# Designing a minibinder against a TnsA endonuclease domain

A hydrophobic patch bordered by charges poses a double problem: a binder must cover the nonpolar surface without stranding the polar groups around it. The target here, a TnsA endonuclease N-terminal domain-containing protein from Rhizobiaceae, offered such a site, largely along one helix. All structures and binding outcomes below are computational predictions, not experimental measurements.

Target sequence: MDVDDKVVAWCCRPYGLDDVLLDIGWKGPPPDFLATYADGRDVYLHAVEDEGDPEVTEAAACRRIWHRFVTASDIRSGHRLQNAKDLLRYSGYRTPLGDRIRLLAALEQEGSATVAECLSVFREVNPMAGLSSLILHRFVTVDLDAELLAPHTEVRIFRK

Starting binder, 63 residues: GPDWRDVNFASLYRLPFGDGPMSRAELERALAEFREELRKAGDEESFRYILRKFIADLEARLR

Predicted structure:
């Protein structure tokens, strides 16, 4: 991710691509945002479920209009990156065997537990460091994509 | 309480070589670690019970 990709302004529900979309027969929704980047470019950000149609972006470019599709996967990748960064803060921590047993036994008994509940189980190390290390080393798992990690995030034993 | 027969021992240990069987030396090291945890455990009755179950499993594997 480059510093040059910073967005400095937004316009919601832009209409500047209507003619392009009509010309190519685009059947999906119109773009959600017109974003202005730090270098002064105005780019239409076009939300789609799976994959866009490169013909839309090319047709926009013929009119000197910057356009990019944004998928649900792109949005979840942003959460995944931030969550991974937060966990990696603790990558050097080693969870002692006792605390590993305490957490894994509790999860086996309950099926799952929230992050907040998991933190209460640790006796020997900083609970957030201990839990983060166990997630990174695949003893337990959380959904890294759907939202930013929070006290109510569900934790489960990692199953291969 | 839950049936501890289903507790996955491999979930508690991740060996440097992935999911392969533990060597005798690795089993002996694990047994020593579990015994140390049992010595350190105070009045945590459920925790001590779990430790004894794993110790018995490790002892059986070493026979």
């Amino acid at each position: 991710m480059d510093v040059d990709d910073k967005v400095v302004a937004w316009c919601c529900r832009p209409y500047g691509l209507d003619d392009v979309l009509l010309d190519i027969g685009w059947k999906g929704p119109p773009p959600d945002f017109l974003a202005t980047y730090a270098d002064g470019r105005d780019v239409y950000l076009h939300a789609v479920e799976d994959e866009g149609d490169p013909e839309v972006t090319e047709a926009a470019a013929c009119r000197r209009i910057w356009h990019r599709f944004v998928t649900a996967s792109d949005i979840r990748s942003g959460h995944r990156l931030q969550n991974a960064k937060d966990l990696l803060r603790y990558s050097g921590y080693r969870t002692p065997l006792g605390d590993r047993i305490r957490l894994l036994a509790a999860l086996e008994q309950e099926g799952s537990a929230t992050v907040a509940e998991c933190l209460s189980v640790f006796r020997e190390v900083n609970p957030m460091a201990g839990l983060s290390s166990l997630i990174l080393h695949r003893f337990v798992t959380v959904d890294l994509d759907a939202e930013l990690l929070a006290p109510h995030t569900e934790v489960r034993i990692f199953r291969k | 309480g839950p049936d501890w027969r289903d507790v996955n021992f491999a979930s508690l240990y991740r060996l440097p070589f992935g999911d392969g069987p533990m060597s005798r030396a690795e089993l002996e090291r694990a047994l020593a670690e579990f015994r140390e945890e049992l010595r350190k455990a105070g009045d945590e009755e459920s925790f001590r019970y779990i430790l004894r179950k794993f110790i018995a499993d490790l002892e059986a594997r070493l026979r």

Each design added a mutation to the incumbent, the best binder so far, and was compared with it.

## Helix 1 and the end of helix 3

L15A shortened the binder's Leu15, which had no steady target contact in helix 1. The short version: no predicted change in binding. The binder shifted and Ala15 met the target's Phe139, without apparent benefit, so Leu15 stayed.

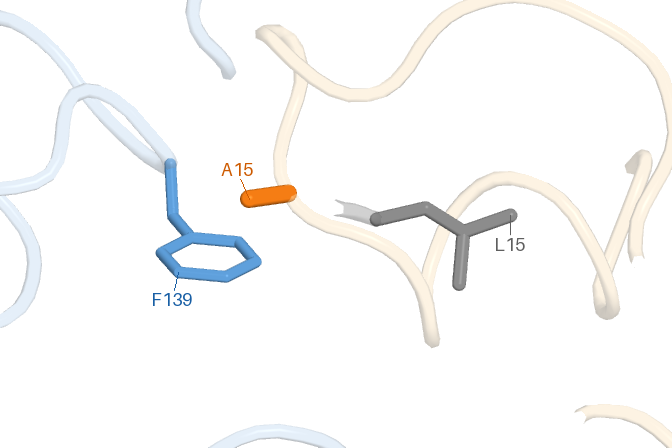
L15A beside the target's Phe139, with the old binder laid onto the new pose, the old side chain gray, the new one orange and target residues blue. Only one of the repeated predictions is pictured each time, with dashes for its possible hydrogen bonds; the text counts only contacts that most of the models share.

D57S removed the charge of the binder's Asp57, a helix 3 residue with no lasting hold on the target. The mutation was predicted to stabilize the complex, and this design became the incumbent. Ser57 made no steady contact either, but the pose shifted and the backbone of the binder's Pro16 gained a hydrogen bond to the target's Arg100. The benefit was presumably indirect.

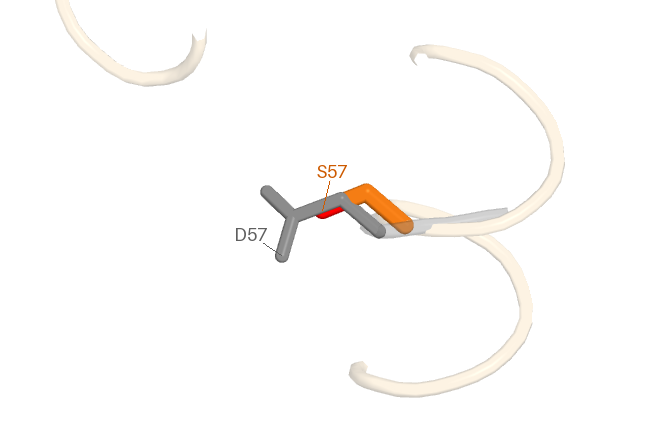
D57S, with no target residue near enough to draw.

## The N-terminal loop and helix 1

V7I enlarged the binder's Val7, which lay in the loop against the target's Glu108 and Gln109. With V7I, the binder was predicted to bind less avidly, and Val7 was kept. Ile7 retained Gln109 but exchanged Glu108 for Ala105, a trade that did not clearly explain the loss.

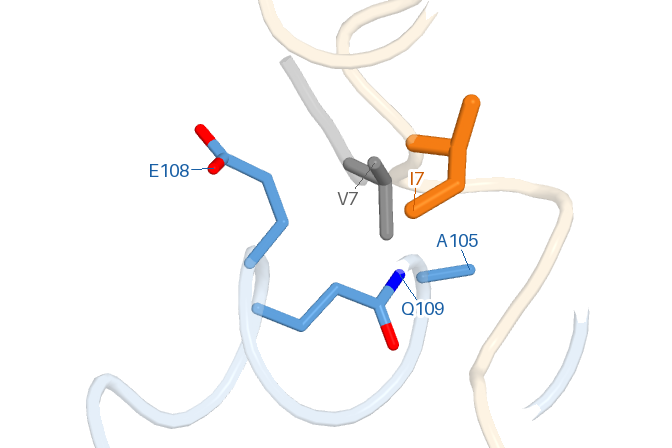
V7I with the target's Ala105, Glu108 and Gln109.

L12R placed a charge in helix 1, where the binder's Leu12 rested on the target's Leu104 and Ala105. The variant was predicted to be far less able to bind and was dropped. No reliable pose emerged, probably because burying arginine against nonpolar side chains costs hydration without supplying a good partner.

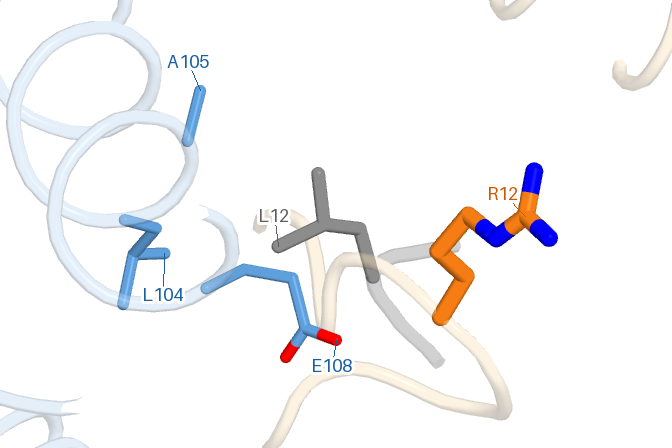
L12R laid onto the earlier pose, near the target's Leu104, Ala105 and Glu108.

## Helices 2 and 3

F47M replaced the binder's Phe47, a helix 3 ring covering the target's Gly98, Ile101 and Arg102. The short version: worse predicted binding. Met47 reached the same residues, but the binder moved, and its Trp4, Val7 and Leu15 each lost a contact. A flexible chain may have filled the space over glycine less well than a flat ring.

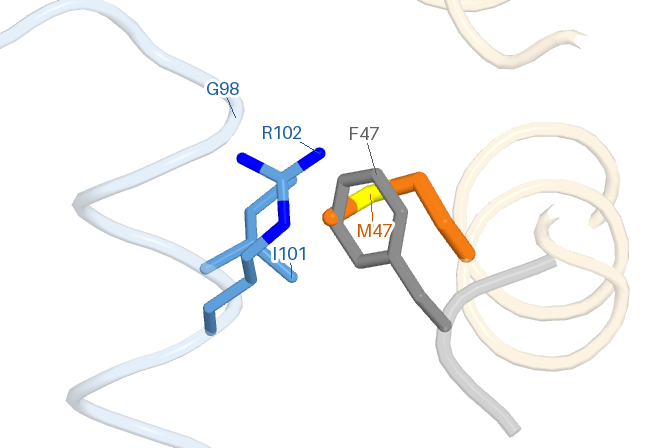
F47M with the target's Gly98, Ile101 and Arg102.

E37Q neutralized the binder's Glu37 in helix 2, which touched the target's Leu97 and Gly98 and sat near the like-charged Glu124. The modelled outcome was a less stable complex. Gln37 only grazed Gly98 and Glu124. In the shifted pose, the binder's Tyr13 gained contacts while its Asp3 and Trp4 lost some. Any relief from repulsion was apparently outweighed.

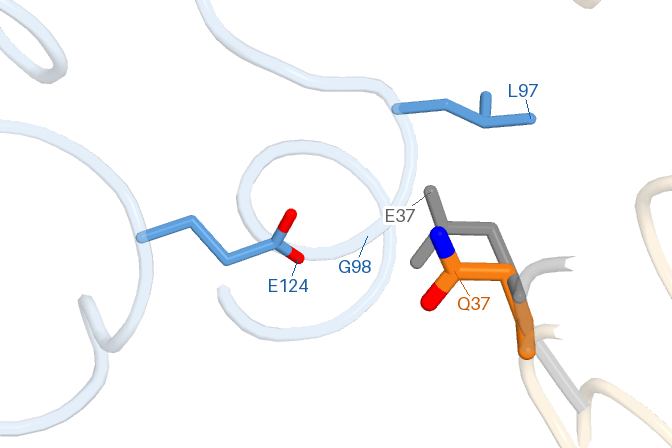
E37Q with the target's Leu97, Gly98 and Glu124.

F47Y added a hydroxyl to the binder's ring over the target's Gly98, Ile101 and Arg102. With F47Y, the binder was expected to bind far less avidly. The model found no convincing pose, suggesting that the hydroxyl lacked either room or a hydrogen-bond partner.

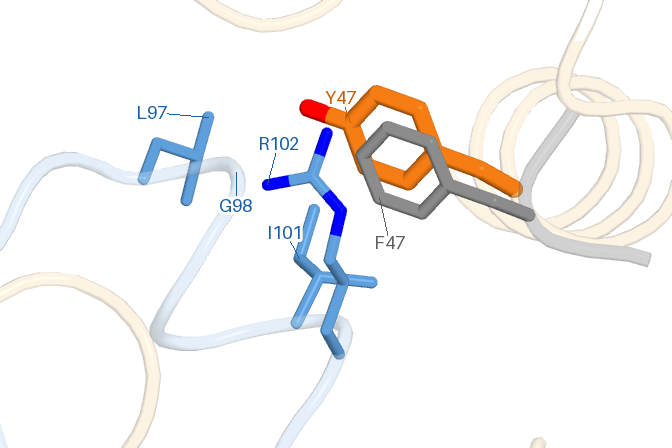
F47Y with the target's Leu97, Gly98, Ile101 and Arg102.

F47P exchanged that same ring, and its cover of Gly98, Ile101 and Arg102, for proline. The variant was predicted to be less able to bind. In a shifted pose, Pro47 touched the target's Arg102 and Ala105 but left Gly98 and Ile101. Proline offers less surface and may also have disturbed helix 3. None of these mutations was kept.

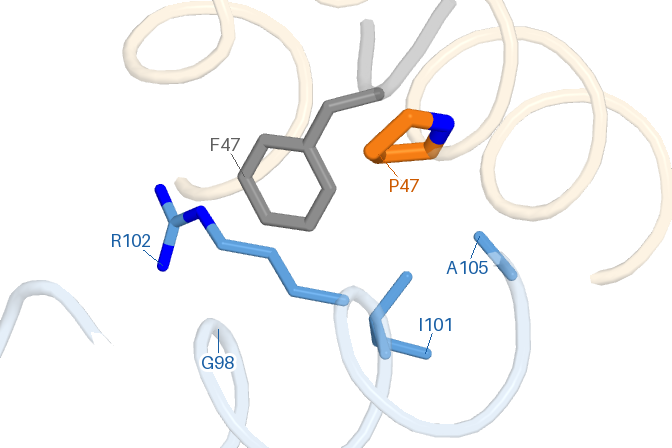
F47P with the target's Gly98, Ile101, Arg102 and Ala105.

## Across the hydrophobic patch

L15I moved the branch point of the binder's Leu15, which in the incumbent touched the target's Leu104 and Ile157. The short version: no expected change in binding, so Leu15 remained. Ile15 kept both partners, suggesting that the two isomers served about equally.

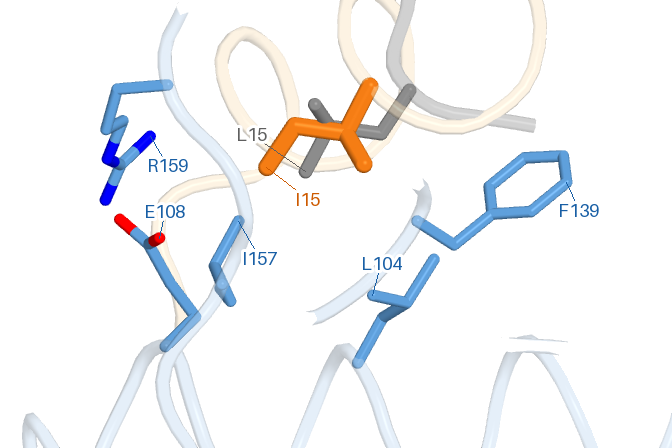
L15I with the target's Leu104, Glu108, Phe139, Ile157 and Arg159.

F47L put an aliphatic side chain where the binder's Phe47 met the target's Gly98, Ile101 and Arg102. It was predicted to destabilize the complex and was set aside. Leu47 held Ile101 and Arg102 but missed Gly98, while the binder's Pro16 lost Ile101. The thinner coverage may have mattered in this background.

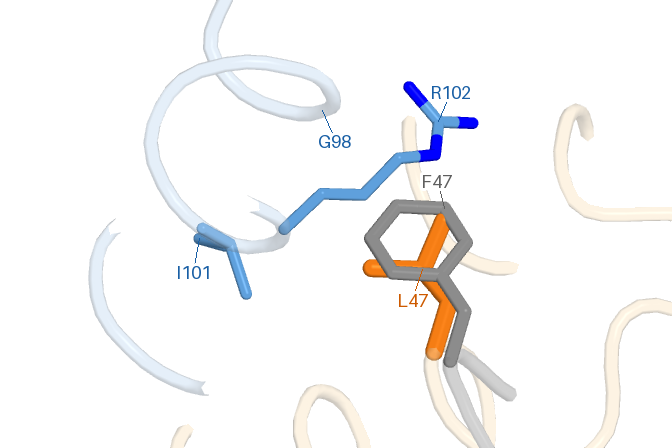
F47L with the target's Gly98, Ile101 and Arg102.

F34Q made a helix 2 position polar, where the binder's Phe34 lay against the target's Leu97 and Ile101. With F34Q, the binder was predicted to bind far less avidly, and Phe34 was retained. No dependable pose was found, plausibly because an amide could not replace a ring against two hydrocarbon side chains.

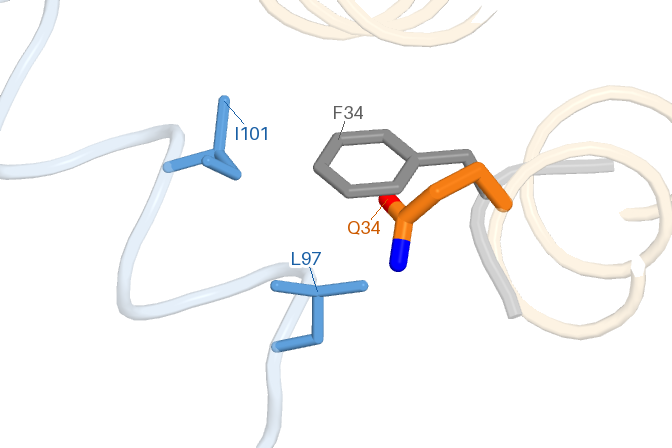
F34Q laid onto the earlier pose, near the target's Leu97 and Ile101.

## Helix 1 and the surface around Arg100

P16N replaced the binder's Pro16, which touched the target's Ile101 and bonded to Arg100 through its backbone. The variant was expected to be better able to bind and became the incumbent, carrying D57S with it. Asn16 hydrogen-bonded to Arg100, and the N-terminal loop rearranged its contacts. An amide oxygen suits arginine's donors, and removing proline may also have eased helix 1.

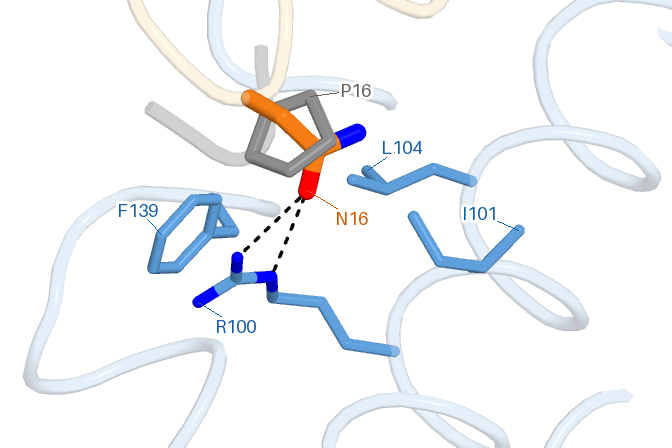
P16N with the target's Arg100, Ile101, Leu104 and Phe139.

L15A was tried on this incumbent, in which the binder's Leu15 touched the target's Ile157. The short version: much better predicted binding, making this the new incumbent. Ala15 contacted both Leu104 and Ile157, and the binder's Trp4 and Val7 gained contacts with the target's Gln109, though other loop contacts were lost. A smaller side chain perhaps let helix 1 settle closer. Since L15A had been neutral earlier, its benefit apparently depended on Ser57, Asn16 or both.

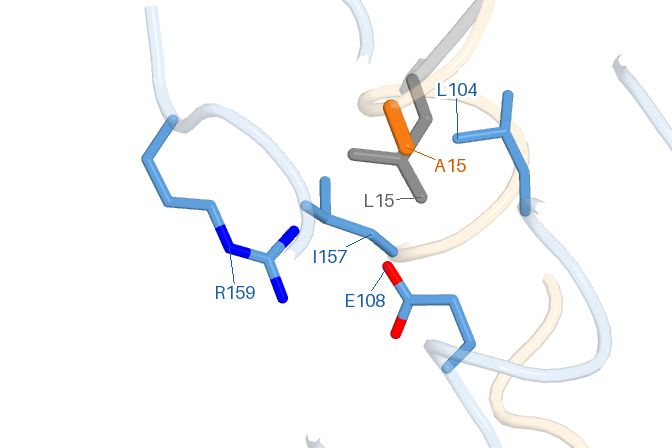
L15A with the target's Leu104, Glu108, Ile157 and Arg159.

F47L was also repeated, with the binder's Phe47 still covering the target's Gly98, Ile101 and Arg102. This time the modelled stability of the complex was essentially unchanged, and Phe47 stayed. Leu47 again missed Gly98, which the binder's Glu37 now engaged. The revised helix 1 may have made the ring less essential.

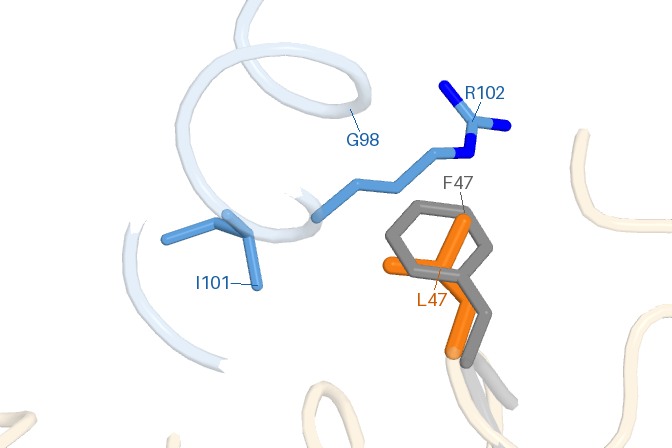
F47L with the target's Gly98, Ile101 and Arg102.

N16F put a ring in place of the binder's Asn16, which bonded to the target's Arg100 and touched Ile101 and Leu104. With N16F, the binder was expected to bind less avidly, so Asn16 was kept. Phe16 touched those residues and Leu97, but the hydrogen bond vanished and the binder's Ala15 and Phe54 lost their contacts. The added bulk probably held its neighbors off the surface.

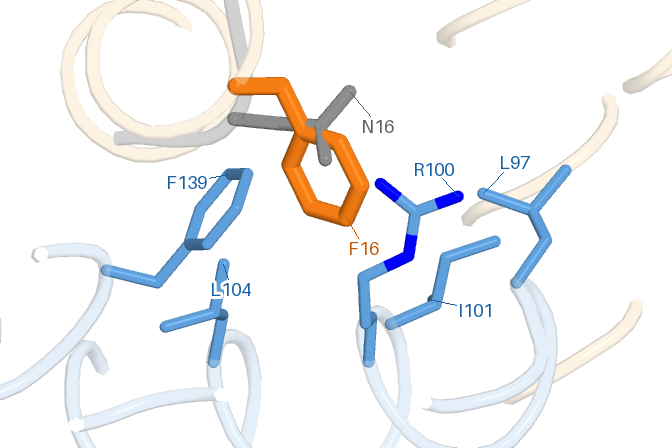
N16F with the target's Leu97, Arg100, Ile101, Leu104 and Phe139.

## The rim of the interface

V7L lengthened the binder's Val7, which now touched the target's Gln109. The variant was predicted to be about as able to bind, and the incumbent stood. Leu7 met Ala105 and Glu108 instead, while the binder's Trp4 hydrogen-bonded to Gln109. As with isoleucine, extra bulk seemed to move contacts without improving the fit.

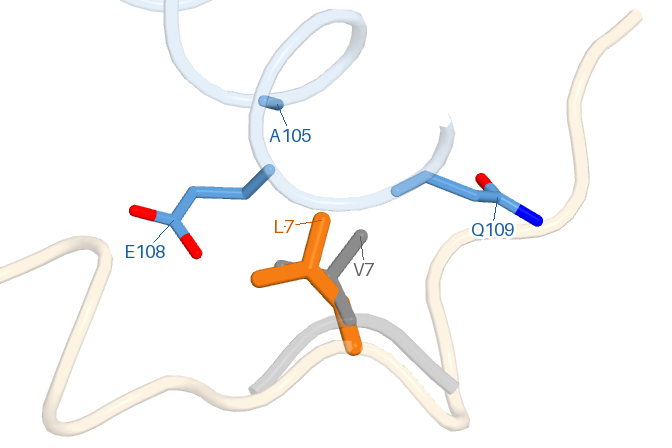
V7L with the target's Ala105, Glu108 and Gln109.

E33D shortened the binder's Glu33, a helix 2 residue that only brushed the target's Leu97. The short version: no predicted change in binding, and Glu33 stayed. Asp33 was equally marginal, as might be expected when the charge is preserved at a peripheral position.

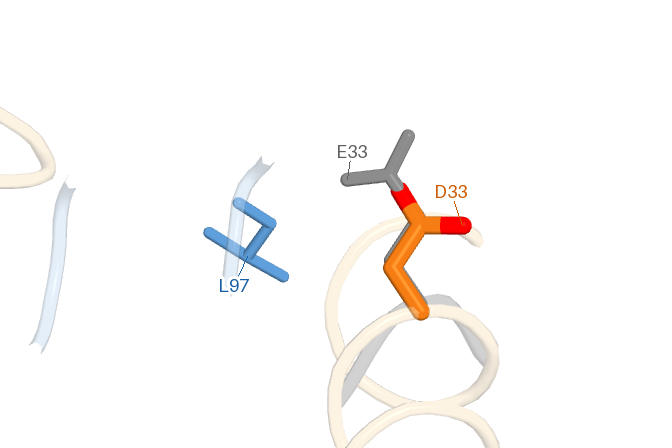
E33D beside the target's Leu97.

## The assembled interface

The best design combined D57S, P16N and L15A. It was predicted to bind far better than the starting binder, with a confidently modelled interface.

Final sequence: GPDWRDVNFASLYRANFGDGPMSRAELERALAEFREELRKAGDEESFRYILRKFIASLEARLR

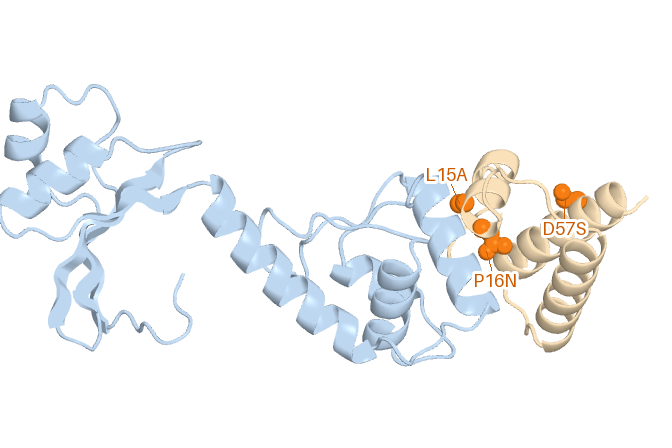
The final complex, with the target pale blue, the binder pale orange and side chains that differ from the start as orange spheres.

The predictions favored nonpolar cover for the target's helix: binder Leu12 on Leu104 and Ala105, Phe34 on Leu97 and Ile101, and Phe47 over Gly98, Ile101 and Arg102. They also favored a compact hydrogen-bond acceptor, Asn16, facing the target's Arg100, and a small Ala15 beside it once Asn16 and Ser57 were present.

Around this core, the binder's Trp4 and Val7 lay against the target's Gln109. Binder Lys40 paired with target Glu124, and binder Glu44 with target Arg102 and Arg123, although the tryptophan and these salt bridges were never tested by mutation.

The predictions argued against arginine at binder position 12, glutamine at 34 or 37, isoleucine at 7 and a bulky ring at 16. At position 47, they disfavored methionine, proline and especially tyrosine, and tolerated leucine only in the improved background.